# Recognizing the strands and helices of a DUF4124 domain-containing protein

An exposed β-strand offers backbone hydrogen bonds, but a partner must displace water to make them and must also accommodate the neighbouring side chains. This site on a DUF4124 domain-containing protein from Betaproteobacteria poses that problem along separate strands, beside helices rich in charged residues.

Target sequence: MSATRWLLCTALIATGLSAAAQTTTPWKWRDKAGQVHISDLPPPRDIAEKDILQRPMVIQRQVAAQAAASAPSAPASGAKADPELEARRQRVRQEQEARAKVEDAAQAAVRAENCKRAQSYLRTLEDGRPQFRYTEKGEREVLDDQQRHAEMQRARQTIASDCR

The starting design, a 91-residue minibinder: SREELRRLLEDALEEFLMENPGRFHIILEEDPDRDEIIITIRRRGRLVVFVIDLNLGEMSMYYHGPGRPPSPFRRLFRRVARIFRRWRRRQ

Structure prediction before any mutation:
């Protein structure tokens, strides 16, 4: 009874593993200050193409396909209206617009969360409540005055950038 | 060199994102005037900051939220610490 069933399961498992072997790298870009950003979210729209250092592999293929779709509206299709080609272009534009809207909403939500938490953290620092840092050994240490001041500066920088 | 440390840190941060997908945003920042490397990690409004003091050879993690920092951030901090210690021994 058992021997026949294990042979079939082995074959199916091998096939499934081959189909699932995709990896994606994160986005990397450089901002105007020269700082490197690494994220599984795309960069803000004000980041120039030349400052994008790395794209996820799936998005890199999609960008090449979109670039090809944008480029090949060359003379063969522009000479005569082709309903099938025009419908395909409209589909691509609609997909691009939908993705842009989702990305804009995600970035706005991230900024709002950053803003809220930076304001809260700054308030705890200003109120003089004990705040802690963690050492390499995992121990908690109370912030000294210099460390507290540096943390307040970092919180204020986040407020300036993300509470707009 | 500092460039080597920066590259090792970038690689570790990329690996972290591949292992922990979830809308992370990481900023790797250098302050040459203060001999510090600052790593800022954000996820859904949570903020963790790693400060690497190159002069004193010390590292600190700051968590801008209630309670203890979540375990993925603590694991990443230990990994960054190992990279930094290994790099320092070669200097």
């Amino acid at each position: 009874m058992s021997a026949t069933r294990w042979l079939l399961c082995t074959a199916l498992i091998a096939t499934g593993l081959s189909a699932a072997a995709q990896t994606t790298t994160p986005w990397k870009w450089r901002d105007k200050a020269g700082q490197v950003h690494i994220s599984d979210l795309p960069p803000p729209r004000d980041i120039a193409e030349k400052d994008i250092l790395q794209r996820p592999m799936v998005i890199q293929r999609q960008v090449a396909a979109q670039a090809a779709a944008s480029a090949p509206s060359a003379p063969a299709s522009g000479a005569k209206a082709d309903p099938e080609l025009e419908a395909r272009r409209q589909r691509v534009r609609q997909e691009q617009e939908a993705r842009a809207k989702v990305e804009d909403a995600a970035q706005a939500a991230v900024r709002a969360e950053n803003c809220k938490r930076a304001q809260s953290y700054l308030r705890t620092l200003e109120d003089g409540r004990p705040q802690f840092r963690y050492t390499e050994k995992g121990e908690r240490e109370v912030l000294d005055d210099q460390q507290r001041h540096a943390e307040m500066q970092r919180a204020r920088q986040t407020i300036a950038s993300d509470c707009r | 060199s500092r460039e080597e440390l920066r590259r090792l840190l970038e690689d570790a941060l990329e690996e972290f994102l591949m292992e922990n997908p979830g809308r992370f945003h990481i900023i790797l920042e250098e302050d040459p005037d203060r001999d510090e490397i600052i790593i800022t990690i954000r996820r859904r409004g949570r903020l963790v900051v790693f400060v690497i003091d190159l002069n004193l050879g010390e590292m600190s993690m700051y968590y801008h939220g209630p309670g203890r920092p979540p375990s993925p951030f603590r694991r990443l901090f230990r990994r960054v610490a190992r990279i930094f210690r290994r790099w320092r021994r070669r200097q």

All structures and binding effects described here are computed, not measured. Each mutant is made from, and compared with, the best design so far. Target residues are identified as such; all others belong to the binder.

## 1. F24→Y + I26→N + V49→Y + A81→Y

In the first strand, F24 and I26 pair with the backbone of target D40 and I38. V49 touches target R154, and A81 touches target E136. When binding is assessed, this mutant is predicted to bind far less strongly than the starting design.

Y49 and Y81 keep their partners, but Y24 loses its backbone bonds, and N26 stays paired without packing against target I38. A loosened strand is the likely cause, though no replacement is isolated.

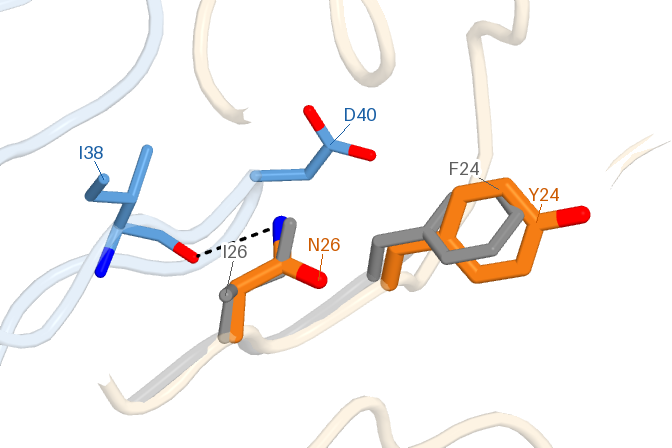
I26→N + F24→Y beside target I38 and D40, with old side chains gray, new ones orange and target residues blue. Throughout, dashed lines are the polar contacts of just the one model drawn; some don't hold up in repeat predictions, and the text doesn't count them.

## 2. L17→F + L28→Q + L47→V + G57→L

L17, in the first helix, rests against target P26, I38 and S39. L28 pairs with target V36, G57 grazes target E136, and L47 has no lasting contact. Binding is examined, and the computed result is a gain, so all four replacements are carried forward.

F17 extends to target D40, Q28 keeps the pairing, and V47 and L57 make no stable contact. R23 reaches target V110, and R88 forms a salt bridge with target E136. Any of these changes could contribute.

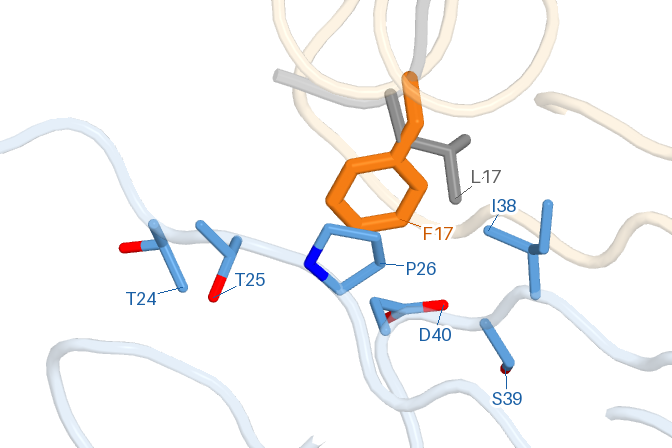
L17→F beside target P26, I38, S39 and D40.

## 3. H25→S + E29→S + I38→V + R42→K

H25 lies against target W29 and hydrogen-bonds to target H37 and S39. E29 touches target Q35, binder I38 grazes target R154, and R42 engages target N114 and T158. The model returns impaired binding.

K42 trades a hydrogen bond to target T158 for a salt bridge with target D162, while S29 and V38 change little. S25 scarcely reaches the target, suggesting that serine is too small to stand in for the imidazole ring.

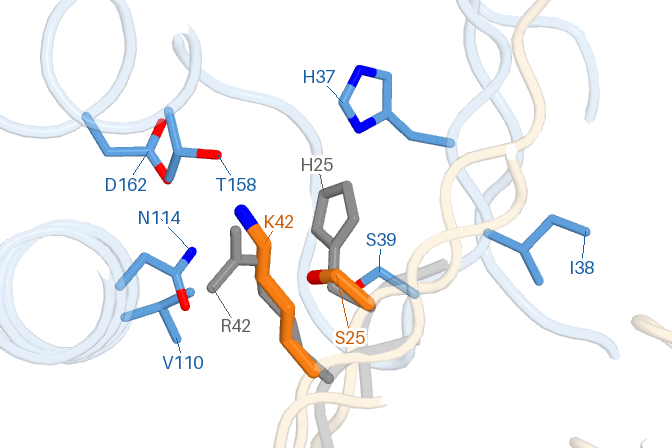
H25→S + R42→K with target H37, S39, N114, T158 and D162.

## 4. E14→Y + E29→L + V51→E + Y62→H

E14 forms a salt bridge with target K28, E29 touches target Q35, and V51 grazes target R154. Y62, in the fourth strand, lies against target R133, L143 and E151. Our model suggests that these replacements severely hinder recognition.

L29 keeps its contact, but Y14 gives up the bridge and H62 loses target E151. E51 pairs with target R154 while approaching target E151, so repulsion may offset the new attraction.

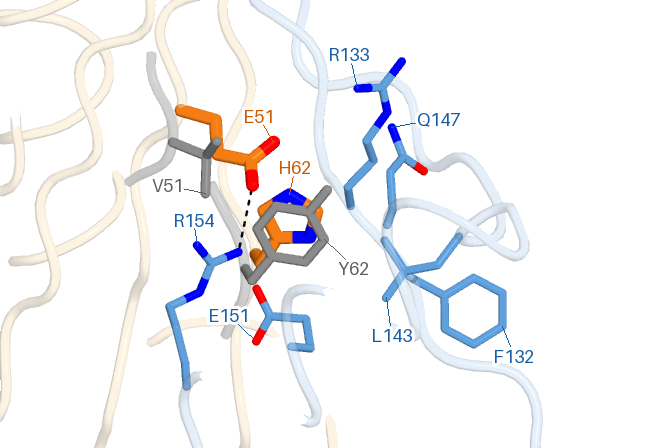
Y62→H + V51→E among target R133, L143, E151 and R154.

## 5. L13→W + R42→Q

L13 brushes target I38, while R42, in the second strand, touches target N114 and hydrogen-bonds to target T158. Predicted binding strength seems about level with the best design so far, which is retained.

W13 packs against target I38, and Q42 hydrogen-bonds to target N114. The added nonpolar contact may balance losses, including that between E10 and target V36.

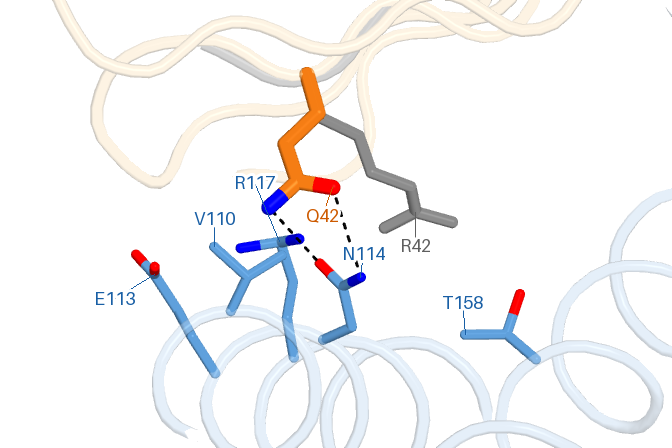
R42→Q near target N114 and T158.

## 6. F17→L + Q28→I

F17 covers target P26, I38, S39 and D40, and Q28 pairs with target V36. Where these replacements are made, modelled affinity is roughly preserved; neither is adopted.

L17 loses target D40, which instead hydrogen-bonds to the backbone of G22 and R23. I28 keeps the pairing. The phenyl ring at position 17 therefore appears dispensable here.

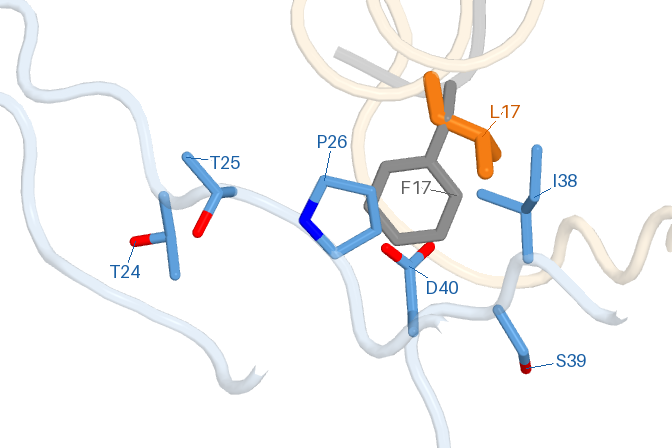
F17→L beside target P26, I38, S39 and D40.

## 7. F24→M + I38→M

The F24 backbone bonds to target S39 and D40, and binder I38 grazes target R154. On assessment, the mutant is predicted to bind about as strongly as the best design so far, and is set aside.

M24 preserves those bonds, suggesting that they need no aromatic ring. M38 settles against target R154 and R85 bridges to target E136, without evident net benefit.

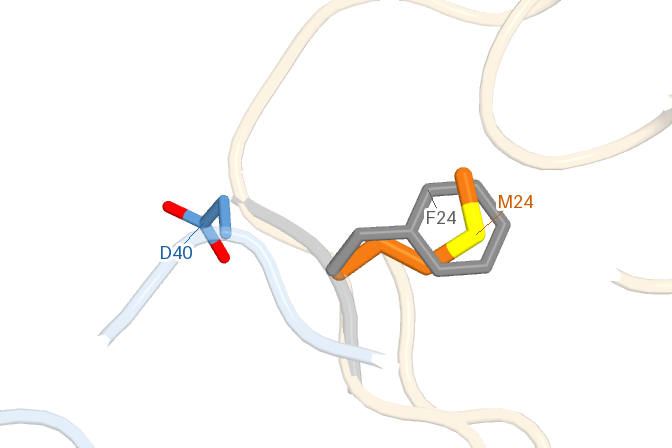
F24→M beside target D40.

## 8. Q28→L + L57→G

Q28 pairs with target V36, and L57 has no regular partner. With both starting residues restored, binding is examined and the computed result is approximate parity, so Q28 and L57 stay.

L28 makes the same backbone bond, which probably explains the tolerance at this position. G57 skims target E136, which gains contact with A81 and loses its bridge to R88.

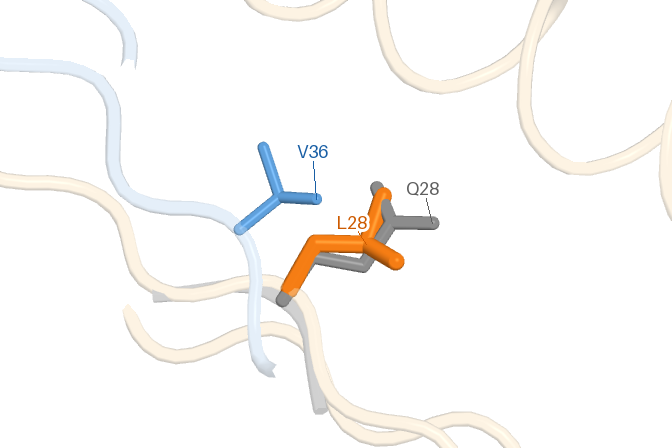
Q28→L beside target V36.

## 9. R42→Y + E58→H

R42 engages target N114 and T158, while E58 lightly touches target E136. The model returns greatly impaired binding.

Y42 keeps both partners, and H58 has none. Elsewhere, F24 loses its backbone pairing with target D40, H64 its hydrogen bond to target E151, and R88 its bridge to target E136. The damage may thus be indirect.

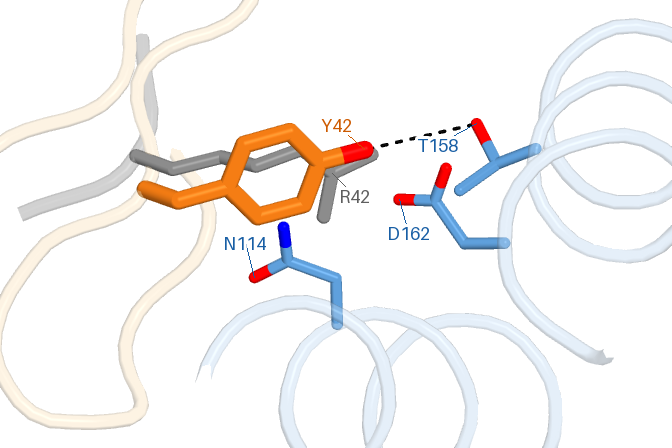
R42→Y with target N114, T158 and D162.

## 10. E14→W + F17→Q + H25→T + I26→R

E14 bridges to target K28, F17 covers target P26 and I38, H25 bonds to target H37 and S39, and I26 pairs with target I38. Our model suggests that this combination strongly hinders recognition.

The binder cannot be placed reliably, so its new contacts are unknown. Changing charge and shape across both the first helix and the first strand plausibly spoils their shared binding surface.

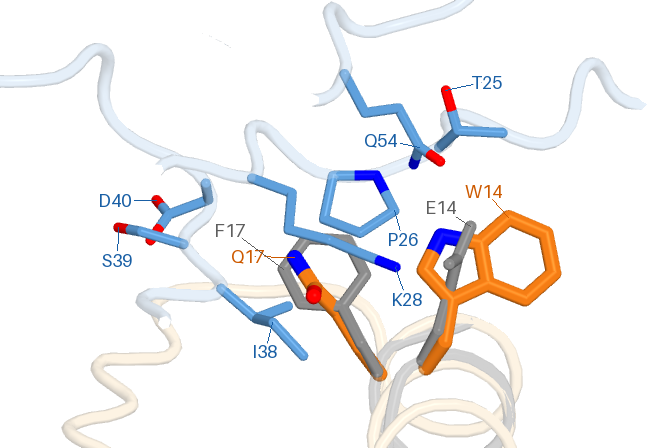
F17→Q + E14→W, laid onto the earlier design's pose, near target P26, K28, I38 and Q54.

## 11. E29→R + M59→L

E29 touches target Q35, and M59, in the fourth strand, touches target E136. Computed binding strength seems about level with the best design so far, which stands.

R29 still meets target Q35, a neutral partner that may be indifferent to the charge reversal. L59 pairs with the backbone of target E136, and R85 bridges to that residue's carboxylate.

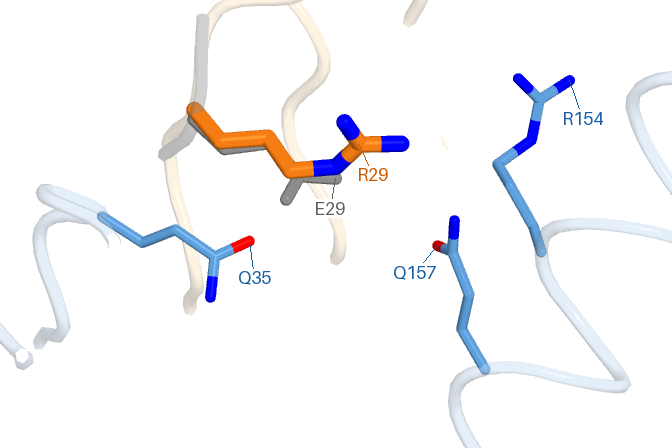
E29→R with target Q35, R154 and Q157.

## 12. E10→G + F24→L + I26→N + R88→Q

E10 touches target V36, F24 and I26 pair with target D40 and I38, and R88 bridges to target E136. Where these replacements are made, predicted affinity falls steeply.

No dependable arrangement of the complex emerges. Glycine tends to destabilize helices and asparagine is a poor strand former, so the binder's own structure may suffer.

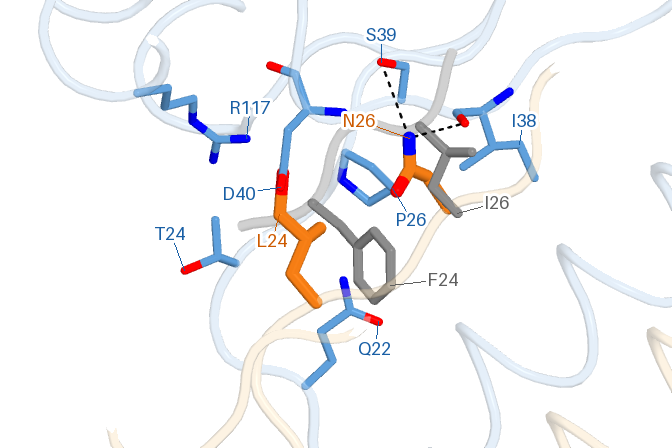
I26→N + F24→L with target P26, I38, S39 and D40.

## 13. Y62→F + H64→F

Y62 lies against target R133, L143 and E151. H64, in the following loop, touches target Y121 and hydrogen-bonds to target E151. When binding is assessed, this mutant is expected to bind far less strongly than the best design so far.

Both new rings keep the packing, but F64 cannot make the hydrogen bond, and R42 loses its bond to target T158. Polar groups seem to matter here, although the two replacements cannot be separated.

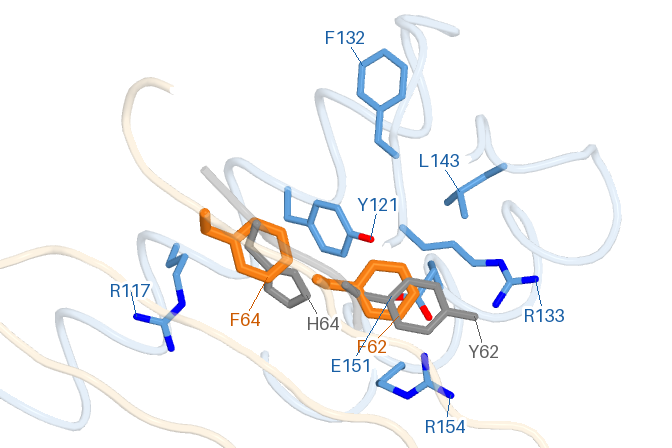
Y62→F + H64→F among target Y121, R133, L143 and E151.

## 14. L13→E + E29→L + V51→I + R88→A

L13 and V51 graze target I38 and R154 respectively, E29 touches target Q35, and R88 bridges to target E136. Binding is examined, and the modelled result is a large loss.

E13, L29 and I51 keep similar contacts, and R85 takes over the bridge. F24, however, loses backbone bonds to target S39 and D40. The local contacts do not explain this remote change.

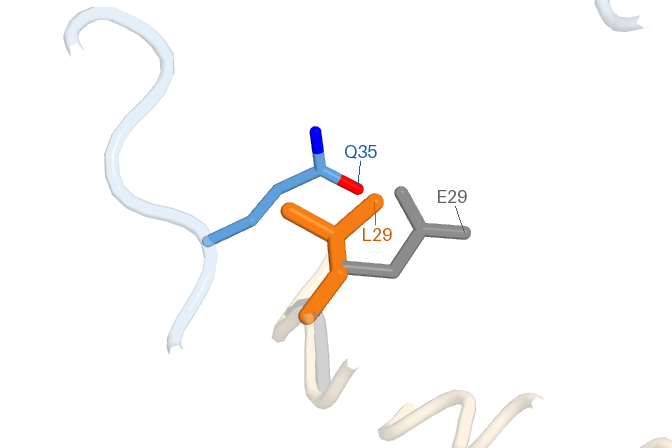
E29→L beside target Q35.

## 15. F17→L + M18→E

F17 covers target P26, I38, S39 and D40, while its helical neighbour M18 rests on target T23 and T25. The model returns impaired binding.

L17 loses target D40, and E18 leaves the threonines for target P26. Since L17 is tolerated in mutant 6, the likelier cause is a carboxylate replacing methionine's nonpolar surface.

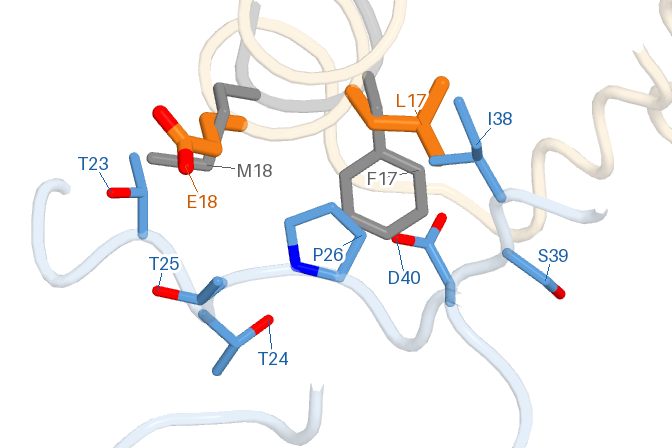
F17→L + M18→E near target T23, T25, P26 and D40.

## 16. R23→N + G45→N + M59→Q + A81→S

Loop residue R23 bridges to target D40 and touches target L41 and V110. The G45 backbone bonds to target R117, while M59 and, faintly, A81 touch target E136. Our model suggests that these replacements greatly hinder recognition.

The binder shifts, all four positions keep little or no contact, and F24 loses its backbone bonds. Removing the adjacent salt bridge may help release that end of the strand.

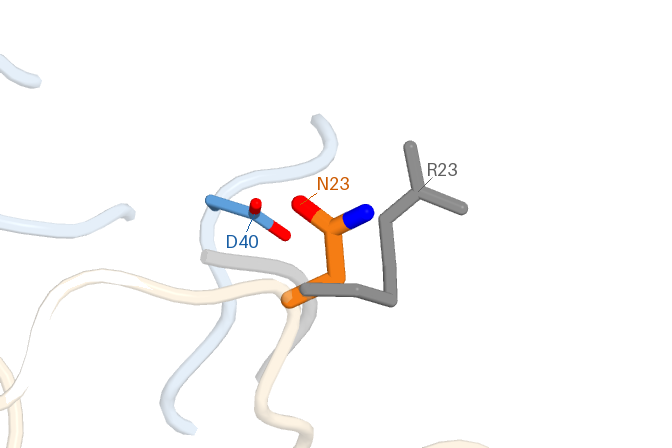
R23→N beside target D40, with the old binder laid onto the new pose.

## 17. F24→Y + H25→N + E30→Y + H64→F

F24 and H25 together bond to target H37, S39 and D40, H64 bonds to target E151, and E30 has no steady partner. Predicted binding strength seems far lower than for the best design so far.

Y24 and N25 only skim the target, and Y30 remains free. F64 lies against target Y121, Q131 and E151, but this packing apparently cannot repay the lost hydrogen bonds.

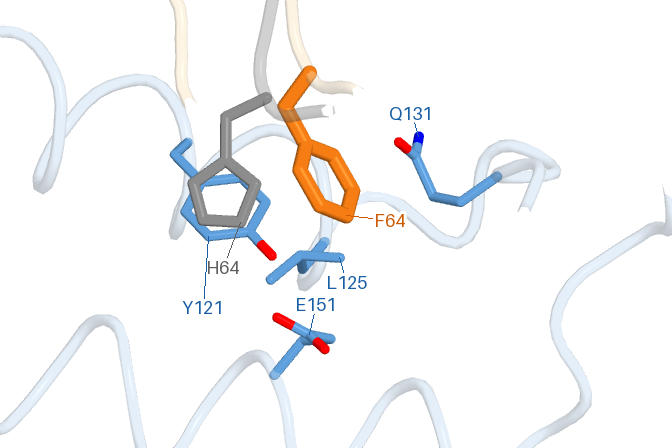
H64→F among target Y121, L125, Q131 and E151.

## 18. F24→M + M59→L

The F24 backbone bonds to target S39 and D40, and M59 touches target E136. Where both replacements are made, predicted affinity climbs, and both are kept.

M24 preserves the backbone bonds, L59 only brushes target Y134, T135 and E136, and R85 joins R88 in bridging to target E136. That bridge also appears in mutants 7 and 11, where each replacement, differently partnered, brings no gain. The contacts therefore leave the improvement unexplained.

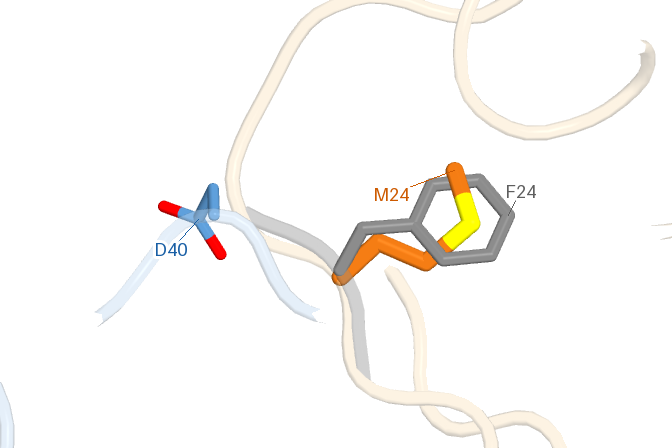
F24→M beside target D40.

## What this target asks of a binder

The best design overall is mutant 18, which carries L17→F + F24→M + L28→Q + L47→V + G57→L + M59→L. Its interface is confidently modelled, and it is predicted to bind better than the starting design.

Final sequence: SREELRRLLEDALEEFFMENPGRMHIIQEEDPDRDEIIITIRRRGRVVVFVIDLNLLELSMYYHGPGRPPSPFRRLFRRVARIFRRWRRRQ

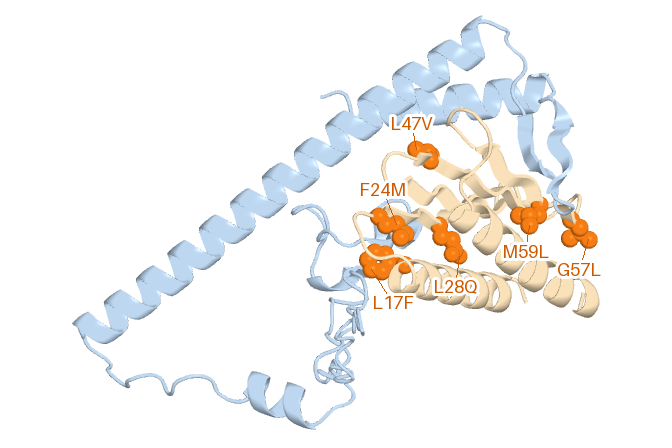
The final complex, with the target pale blue, the binder pale orange and side chains that differ from the start as orange spheres.

The predictions favor a binder that pairs with both target strands: positions 24, 26 and 28 with target D40, I38 and V36, and position 61 with target Y134. Methionine or phenylalanine suits position 24, followed by histidine at 25 and isoleucine at 26. Position 28 accepts leucine, isoleucine or glutamine, and M24 does best together with L59.

Around these strands, they favor nonpolar side chains at 17 and 18, and the polar rings Y62 and H64 near target E151. Complementary charges complete the interface: E10 and E14 at target K28, R23 at target D40, and R85 and R88 at target E136.

They disfavor tyrosine at 24, small polar residues at 25, asparagine or arginine at 26, glutamate at 18 and phenylalanine at 64, although each is seen only alongside other replacements. The most consistent warning is loss of the backbone pairing between position 24 and target D40, which accompanies a large predicted drop in binding even when the replacements lie elsewhere.